User: The target is a cyclic nucleotide-binding domain-containing protein from a Chloroflexota bacterium: MASKQILKECHLFDGLNGAALDRIADLAQTKEYDAGATIFSEGSPADDLFIVASGRVALQMQLRTALPQSSKRVTVDVVGPHDVFGWSAAIEHREHSLAAVCLEPVGALAIGGPKLRSLLKADQQIGYEVLSGLIKVVASRLDETRHVLISERMVSV

The starting design is a 64-residue minibinder: MESFEELMARVERLLAENTPEALDEAERVLDEAARRFPGELDTSARIRRLRRLIHFARERARAQ

Predicted starting complex, target first:
């Protein structure tokens, strides 16, 4: 699958024209993961932002209880093709707030945080469009999380 | 050619059927929906919600 086509179908980059997408595509690397692989751990440095090309990824966090031996990993979201995850990499000095675990073999694009931030700073029109897209993605994910919280119990202990 | 709403309704029916085969088909239908209707935050959120529900259905089956 062509990286540019995946980026065109990703909501994060909606405001970008073809030339701008080419510059983003130049920063992207294709990554392949086996089923069960951990792409990144909860609390790890947010080095890369990811876009799913194929497969499904569970976004998980560790729920800590009063009884440490009863800690539980909770899946809070499942992302599939065209979905963005790991966007903390767009922000300096951030850590991933969730773990990303492959539910099946996954193909993904990885965009390095430092290079992305440098591009957004250097070209302020691209910066505005990407950050506007990011705000929209984050707001949508927050809404989804709130619905899960209301509709379903997060964890039974 | 199915509309986005028709695809979502089909996924809901497959979720209700809740067999491994139905859940696999539901994932394929969601992948089709994602390909055909990119660029809308609302459609993406609905697809992710259904991916979560399918995932939880599979987890419940494994726990039983």

Where does it sit on the target?

Expert: Every structure and outcome discussed here is computed, with no measurement of binding behind it. The binder's third helix lies across target strands carrying Thr75, Asp77, Val78 and Asp83, and a target helix carrying Lys136, Ser140, Arg141 and Glu144. Binder Arg48 and Arg52 reach the acidic residues among these. At the edges, the loop before the binder's third helix meets target Glu9 and His11, while Glu27 in its second helix pairs with target Arg56.

User: What happens on changing the binder's leucine 41 to phenylalanine and alanine 45 to serine?

Expert: The design ranks lower than the start, which remains the incumbent, the best so far. In the third helix, Leu41 rests against target His11, Lys136, Val137 and Ser140, and Ala45 against target Glu144. The variant cannot be placed reliably, so its contacts offer no explanation.

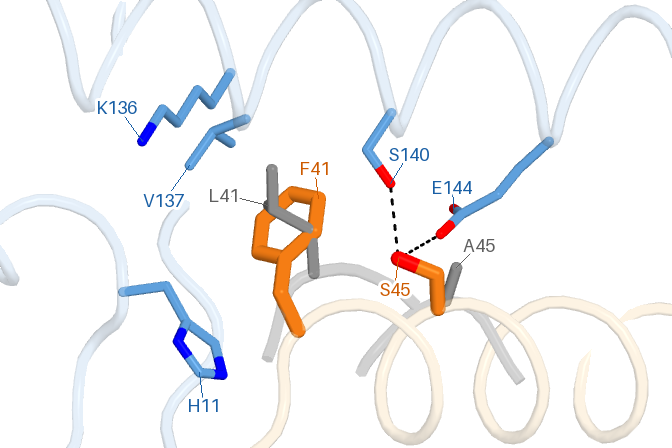
Leucine 41 to phenylalanine and alanine 45 to serine, with old side chains gray, new ones orange, and target His11, Lys136, Val137, Ser140 and Glu144 blue. The close-ups each come from a single predicted structure, whose polar contacts are dashed; some don't hold up in repeat predictions, and the text doesn't count them.

User: What about arginine 48 to serine?

Expert: This is predicted to weaken binding greatly. From the third helix, Arg48 forms salt bridges with target Asp83 and Glu144, despite lying against the target's positive Arg141. Serine leaves the binding position uncertain, probably because it lacks the reach and charge to engage those acids.

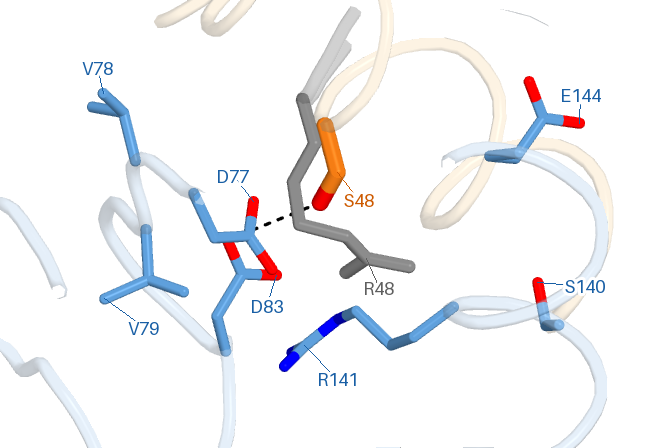
Arginine 48 to serine, with target Asp77, Asp83, Arg141 and Glu144.

User: And aspartate 31 to asparagine with arginine 58 to glutamate?

Expert: The modelled interface improves, making this the incumbent. Neither original residue has a consistent target contact. Now Asn31, in the second helix, grazes target Pro81, and Glu58, in the third, forms a salt bridge with target Arg56. Binder Glu40 also gains a backbone hydrogen bond to target His11. The new charge pair is a plausible cause, though the replacements are not separated.

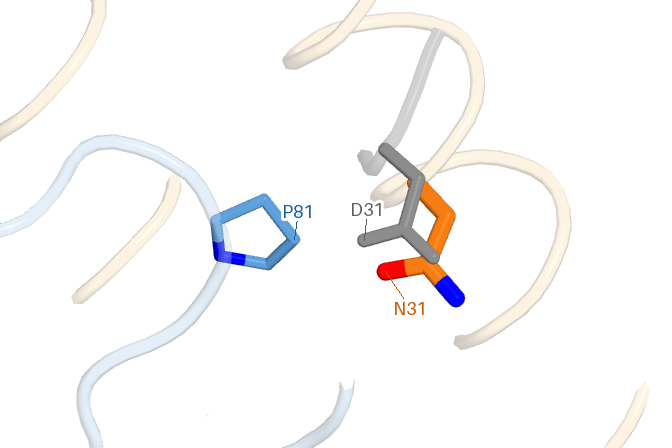
Aspartate 31 to asparagine, beside target Pro81.

User: How do glycine 39 to arginine and arginine 51 to histidine fare?

Expert: They rank far lower. In the incumbent, the loop residue Gly39 makes a backbone hydrogen bond to target His11, and Arg51 in the third helix lies over target Val78 and Gly80. No dependable arrangement emerges for the variant. Lost loop flexibility or the lost arginine could be responsible.

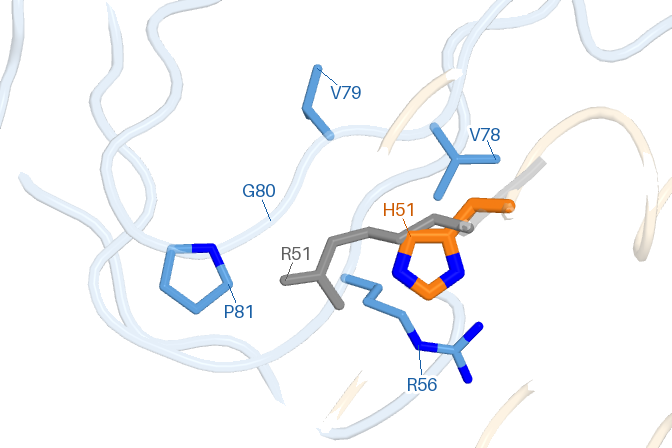
Arginine 51 to histidine, with target Arg56, Val78 and Gly80.

User: What does arginine 48 to asparagine do?

Expert: It is predicted to impair binding. The incumbent's Arg48 pairs with target Asp77, Asp83 and Glu144, whereas the variant has no reliable placement. As with serine, a shorter, neutral polar group seems a poor substitute in this acidic patch.

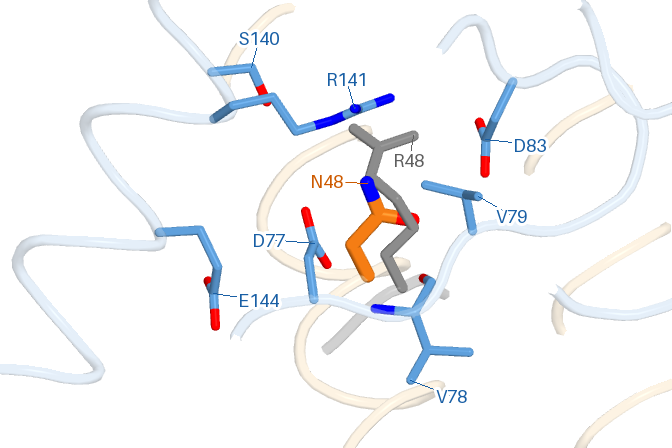
Arginine 48 to asparagine, with target Asp77, Asp83, Arg141 and Glu144.

User: What about alanine 34 to aspartate with arginine 52 to histidine?

Expert: The modelled interface deteriorates sharply. Ala34, in the second helix, only brushes target His82, but Arg52, in the third, bridges to target Asp77 and Glu144 and leans on Val148. The variant's position is uncertain. Both replacements make the binder more negative, which may suit this acidic surface poorly.

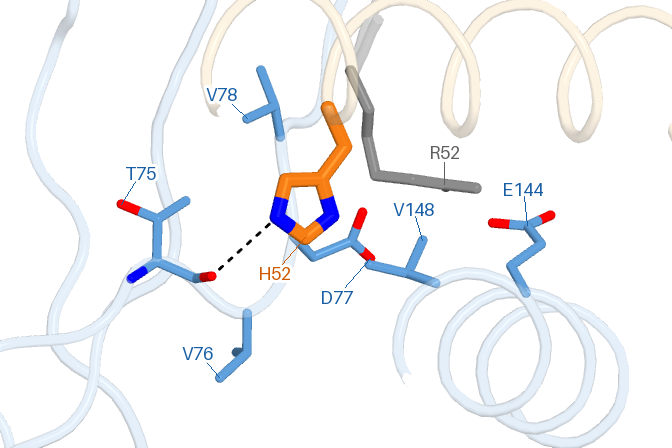
Arginine 52 to histidine, with target Asp77, Glu144 and Val148.

User: And glutamate 27 to asparagine?

Expert: This design ranks far higher and becomes the incumbent. Beforehand, binder Glu27 lies against target Arg56, no longer in a salt bridge, and close to the negative target Glu104. Asn27 keeps the Arg56 contact without the charge, so relief of repulsion is the likely benefit.

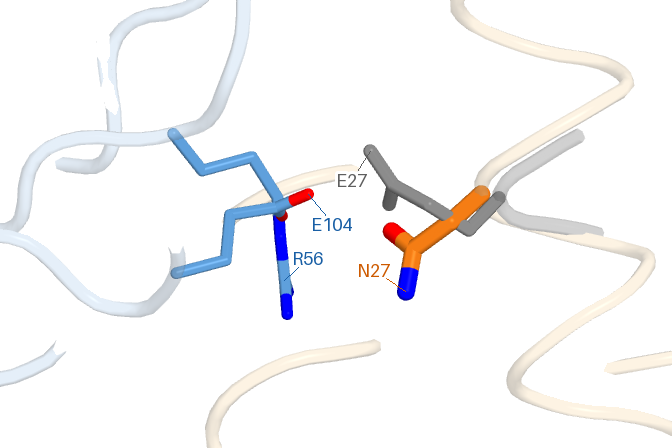
Glutamate 27 to asparagine, with target Arg56 and Glu104.

User: What follows from asparagine 31 to aspartate and histidine 55 to arginine?

Expert: Together they are predicted to weaken binding severely. Binder Asn31 only skims target Pro81, while His55 in the third helix hydrogen bonds to target Thr75 and nestles against Val78 and Leu103. The variant yields no trustworthy complex. Arginine may fit that largely nonpolar patch badly, but the restored charge at binder position 31 could also matter.

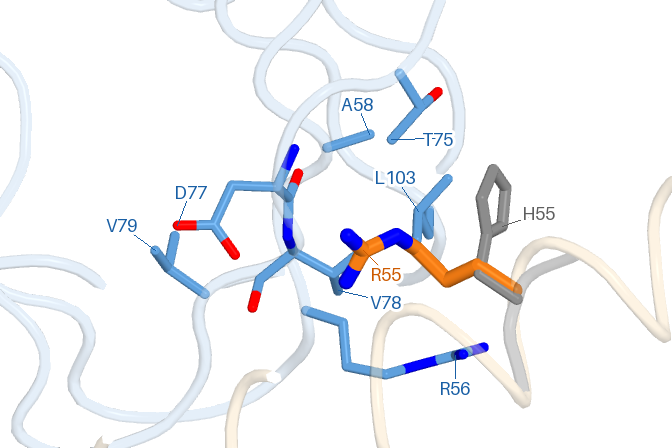
Histidine 55 to arginine, laid onto the earlier design's pose, with target Thr75, Val78 and Leu103.

User: How about serine 44 to alanine and glutamate 58 to alanine?

Expert: The design ranks lower. Ser44 in the third helix hydrogen bonds to target His11, and binder Glu58 pairs with target Arg56. Alanine can do neither, leaving just a faint contact between Ala44 and target Asp83. Either loss could contribute.

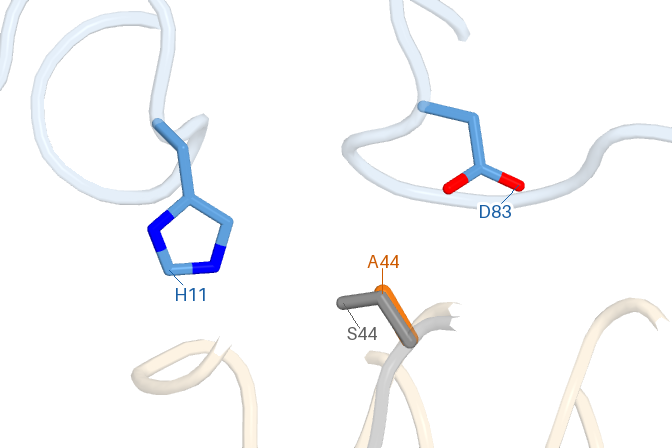
Serine 44 to alanine, with target His11 and Asp83.

User: And glutamate 12 to glutamine?

Expert: The ranking is essentially unchanged, so the incumbent stays. This position is in the binder's first helix, where neither side chain makes lasting contact with the target.

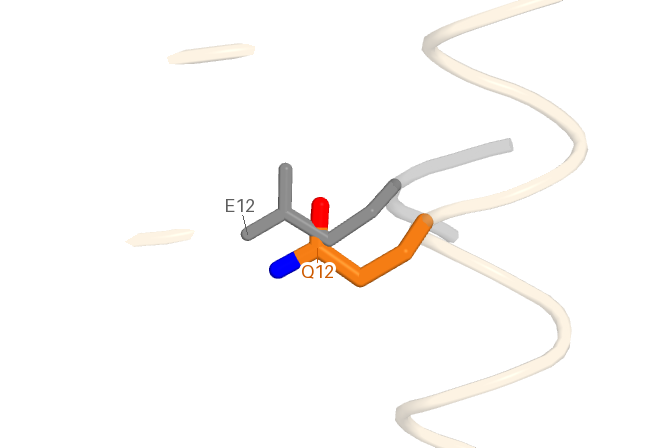
Glutamate 12 to glutamine, with no target residue near enough to draw.

User: What about valine 11 to alanine with phenylalanine 56 to leucine?

Expert: The pair is predicted to improve binding and is carried forward. Binder position 11, in the first helix, stays clear of the target, and Leu56, in the third, gives up the light touch of Phe56 on target Thr75. Elsewhere, binder Arg48 trades target Glu144 for Asp77 and gains contact with Val79, while binder Arg49 takes up Glu144. The smaller side chains may let the helix settle differently, but their own contacts do not explain the gain.

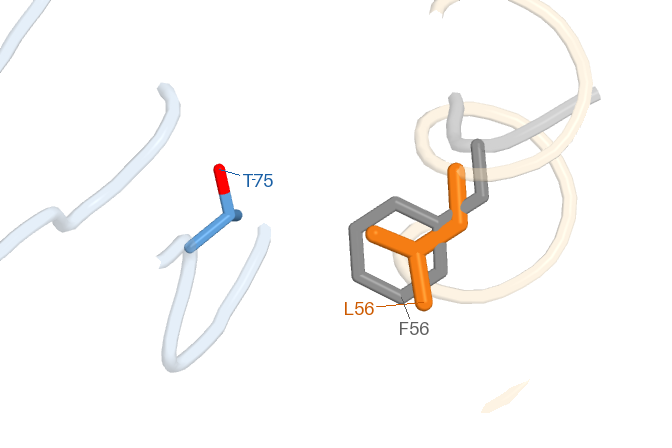
Phenylalanine 56 to leucine, with target Thr75.

User: How do arginine 51 to tyrosine and glutamate 58 to glutamine compare?

Expert: They rank far below the incumbent. Tyr51 keeps the arginine's contacts with target Val78 and Gly80 and adds Arg56 and Val79, while binder Ala34 and Pro38 settle against target Pro81 and His82. However, Gln58 loses the salt bridge to target Arg56. Extra packing apparently cannot make up for removing one or both charged side chains.

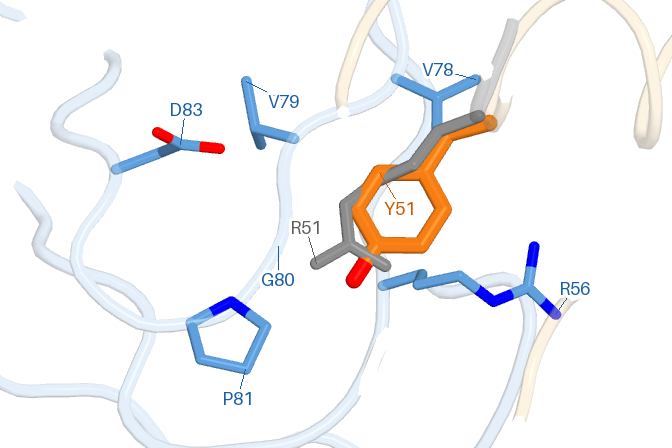
Arginine 51 to tyrosine, with target Arg56, Val78, Val79 and Gly80.

User: What does glutamate 12 to glutamine do in this incumbent?

Expert: Predicted binding again stays about level, and the replacement is not kept. Both residues remain away from the interface.

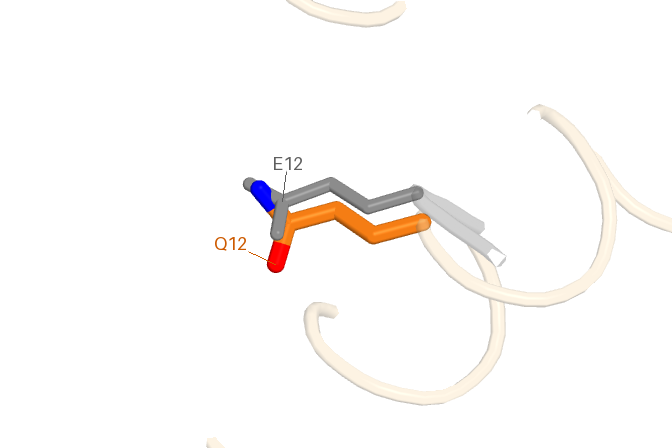
Glutamate 12 to glutamine, with no target residue within drawing range.

User: And glutamate 40 to aspartate with leucine 41 to serine?

Expert: The design ranks about the same, leaving the incumbent in place. In the binder's loop, Asp40 loses the backbone hydrogen bond to target His11. Ser41 merely grazes target Ser140, where leucine lies against His11, Lys136 and Val137. Binder Pro38 and Ser44 also let go of target Glu9 and His11. The contacts do not explain why these losses cost so little.

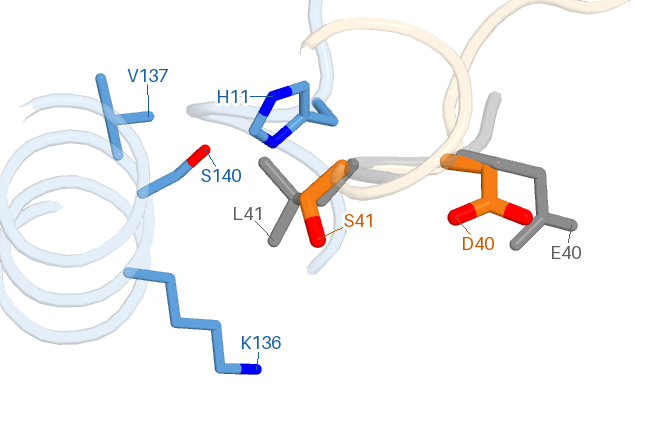
Leucine 41 to serine and glutamate 40 to aspartate, with target His11, Lys136, Val137 and Ser140.

User: What about glutamate 40 to aspartate with serine 44 to glycine?

Expert: There is no clear change in rank, and neither is kept. This time Asp40 retains the backbone bond to target His11, while Gly44 loses serine's bond to it. Binder Arg48 takes target Glu144 back from binder Arg49 and leaves target Val79, and binder Pro38 leaves target Glu9. The Ser44 hydrogen bond thus looks dispensable, hinting that losing Glu58 matters more in the double alanine design.

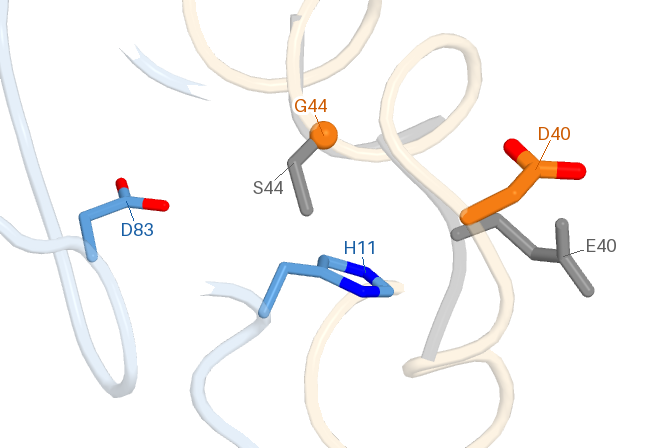
Glutamate 40 to aspartate and serine 44 to glycine, with target His11 and Asp83.

User: How do arginine 35 to tryptophan and leucine 41 to isoleucine fare?

Expert: The modelled interface is about as good as before, so the incumbent stands. In the second helix, Trp35 rests on target Pro81, where arginine only brushes His82. Ile41 keeps target His11 and Lys136, exchanges Val137 for Ser140, and adds a backbone hydrogen bond to His11, without evident net benefit.

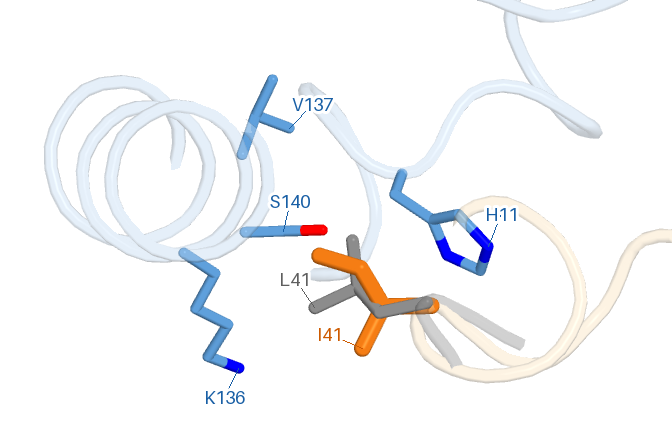
Leucine 41 to isoleucine, with target His11, Lys136, Val137 and Ser140.

User: And arginine 51 to methionine?

Expert: This is predicted to impair binding greatly. Met51 still covers target Val78 and Gly80 and adds Val79, and binder Pro38 gains target His82. Yet binder Arg48 shifts from target Asp77 to Glu144, binder Arg49 loses its salt bridge, and binder Arg52 loses a hydrogen bond to the backbone of target Thr75. This lone replacement suggests that Arg51 offers more than packing: its charged tip may help keep the neighbouring interactions aligned. That also fits the histidine and tyrosine designs.

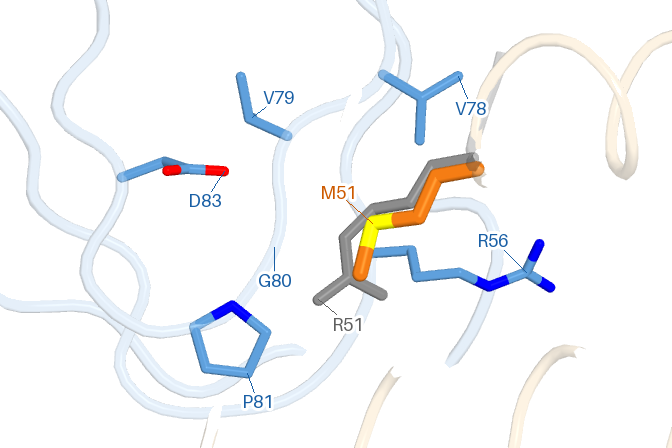
Arginine 51 to methionine, with target Val78, Val79, Gly80 and Asp83.

User: What about leucine 41 to histidine with arginine 49 to leucine?

Expert: The modelled interface deteriorates. His41 makes only glancing contact with target His11, Lys136 and Ser140 in place of leucine's closer packing, and Leu49, in the third helix, loses the salt bridge to target Glu144. Binder Arg48 picks up that acid but leaves target Val79. Since binder position 41 tolerates serine, the lost arginine is a reasonable suspect, though it is not isolated.

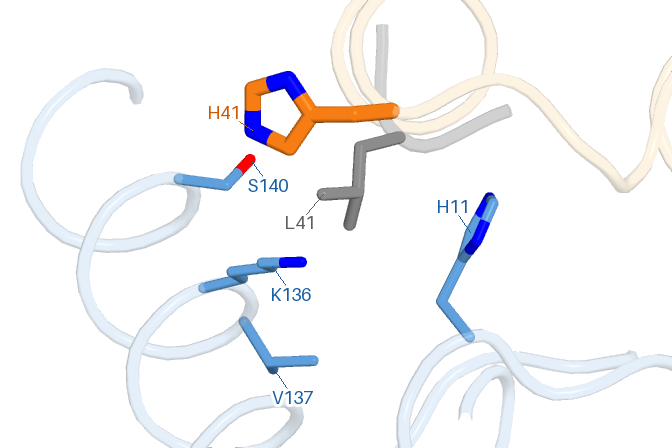
Leucine 41 to histidine, with target His11, Lys136, Val137 and Ser140.

User: And glutamate 40 to glutamine with alanine 45 to threonine?

Expert: These are predicted to strengthen binding, and the design becomes the incumbent. Thr45 keeps alanine's contact with target Glu144 and adds a hydrogen bond to Ser140, plausibly through its hydroxyl. Gln40 loses the backbone bond to target His11 and only brushes it. Meanwhile, binder Gly39 bonds backbone to backbone with target Glu9, and binder Leu41 regains target Ser140. Either replacement could underlie the gain.

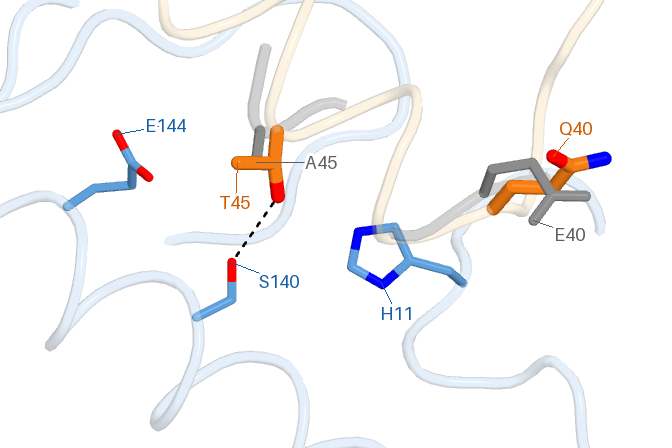
Alanine 45 to threonine and glutamate 40 to glutamine, with target His11, Ser140 and Glu144.

User: Which design is best overall?

Expert: This incumbent, which ranks far higher than the start and has a confidently predicted interface. It carries valine 11 to alanine, glutamate 27 to asparagine, aspartate 31 to asparagine, glutamate 40 to glutamine, alanine 45 to threonine, phenylalanine 56 to leucine and arginine 58 to glutamate.

Its sequence is: MESFEELMARAERLLAENTPEALDEANRVLNEAARRFPGQLDTSTRIRRLRRLIHLAEERARAQ

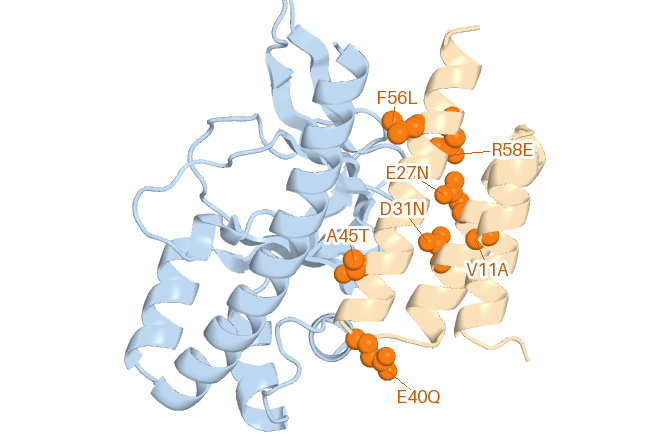
The whole final complex, with the target pale blue, the binder pale orange and side chains that differ from the start as orange spheres.

User: What does this target want from a binder?

Expert: The predictions favor an arginine-rich third helix facing the target's acids. The clearest cases are binder Arg48, paired with target Asp77 and Asp83, and binder Arg51, lying over target Val78 and Gly80. Evidence from paired replacements also supports binder Arg49 at target Glu144, binder Arg52 at target Thr75, Val148 and Glu152, and binder His55 against target Thr75, Val78 and Leu103.

Around target Arg56, they favor neutral asparagine at binder position 27 and, less certainly, glutamate at 58. Threonine at binder position 45 appears to suit target Ser140, while binder positions 40, 41 and 44 accept some variation, although both designs with an aromatic ring at 41 rank lower.

The predictions argue against placing a negative charge beside target Glu104, shortening binder Arg48 to a neutral residue, or exchanging binder Arg51 for extra nonpolar packing.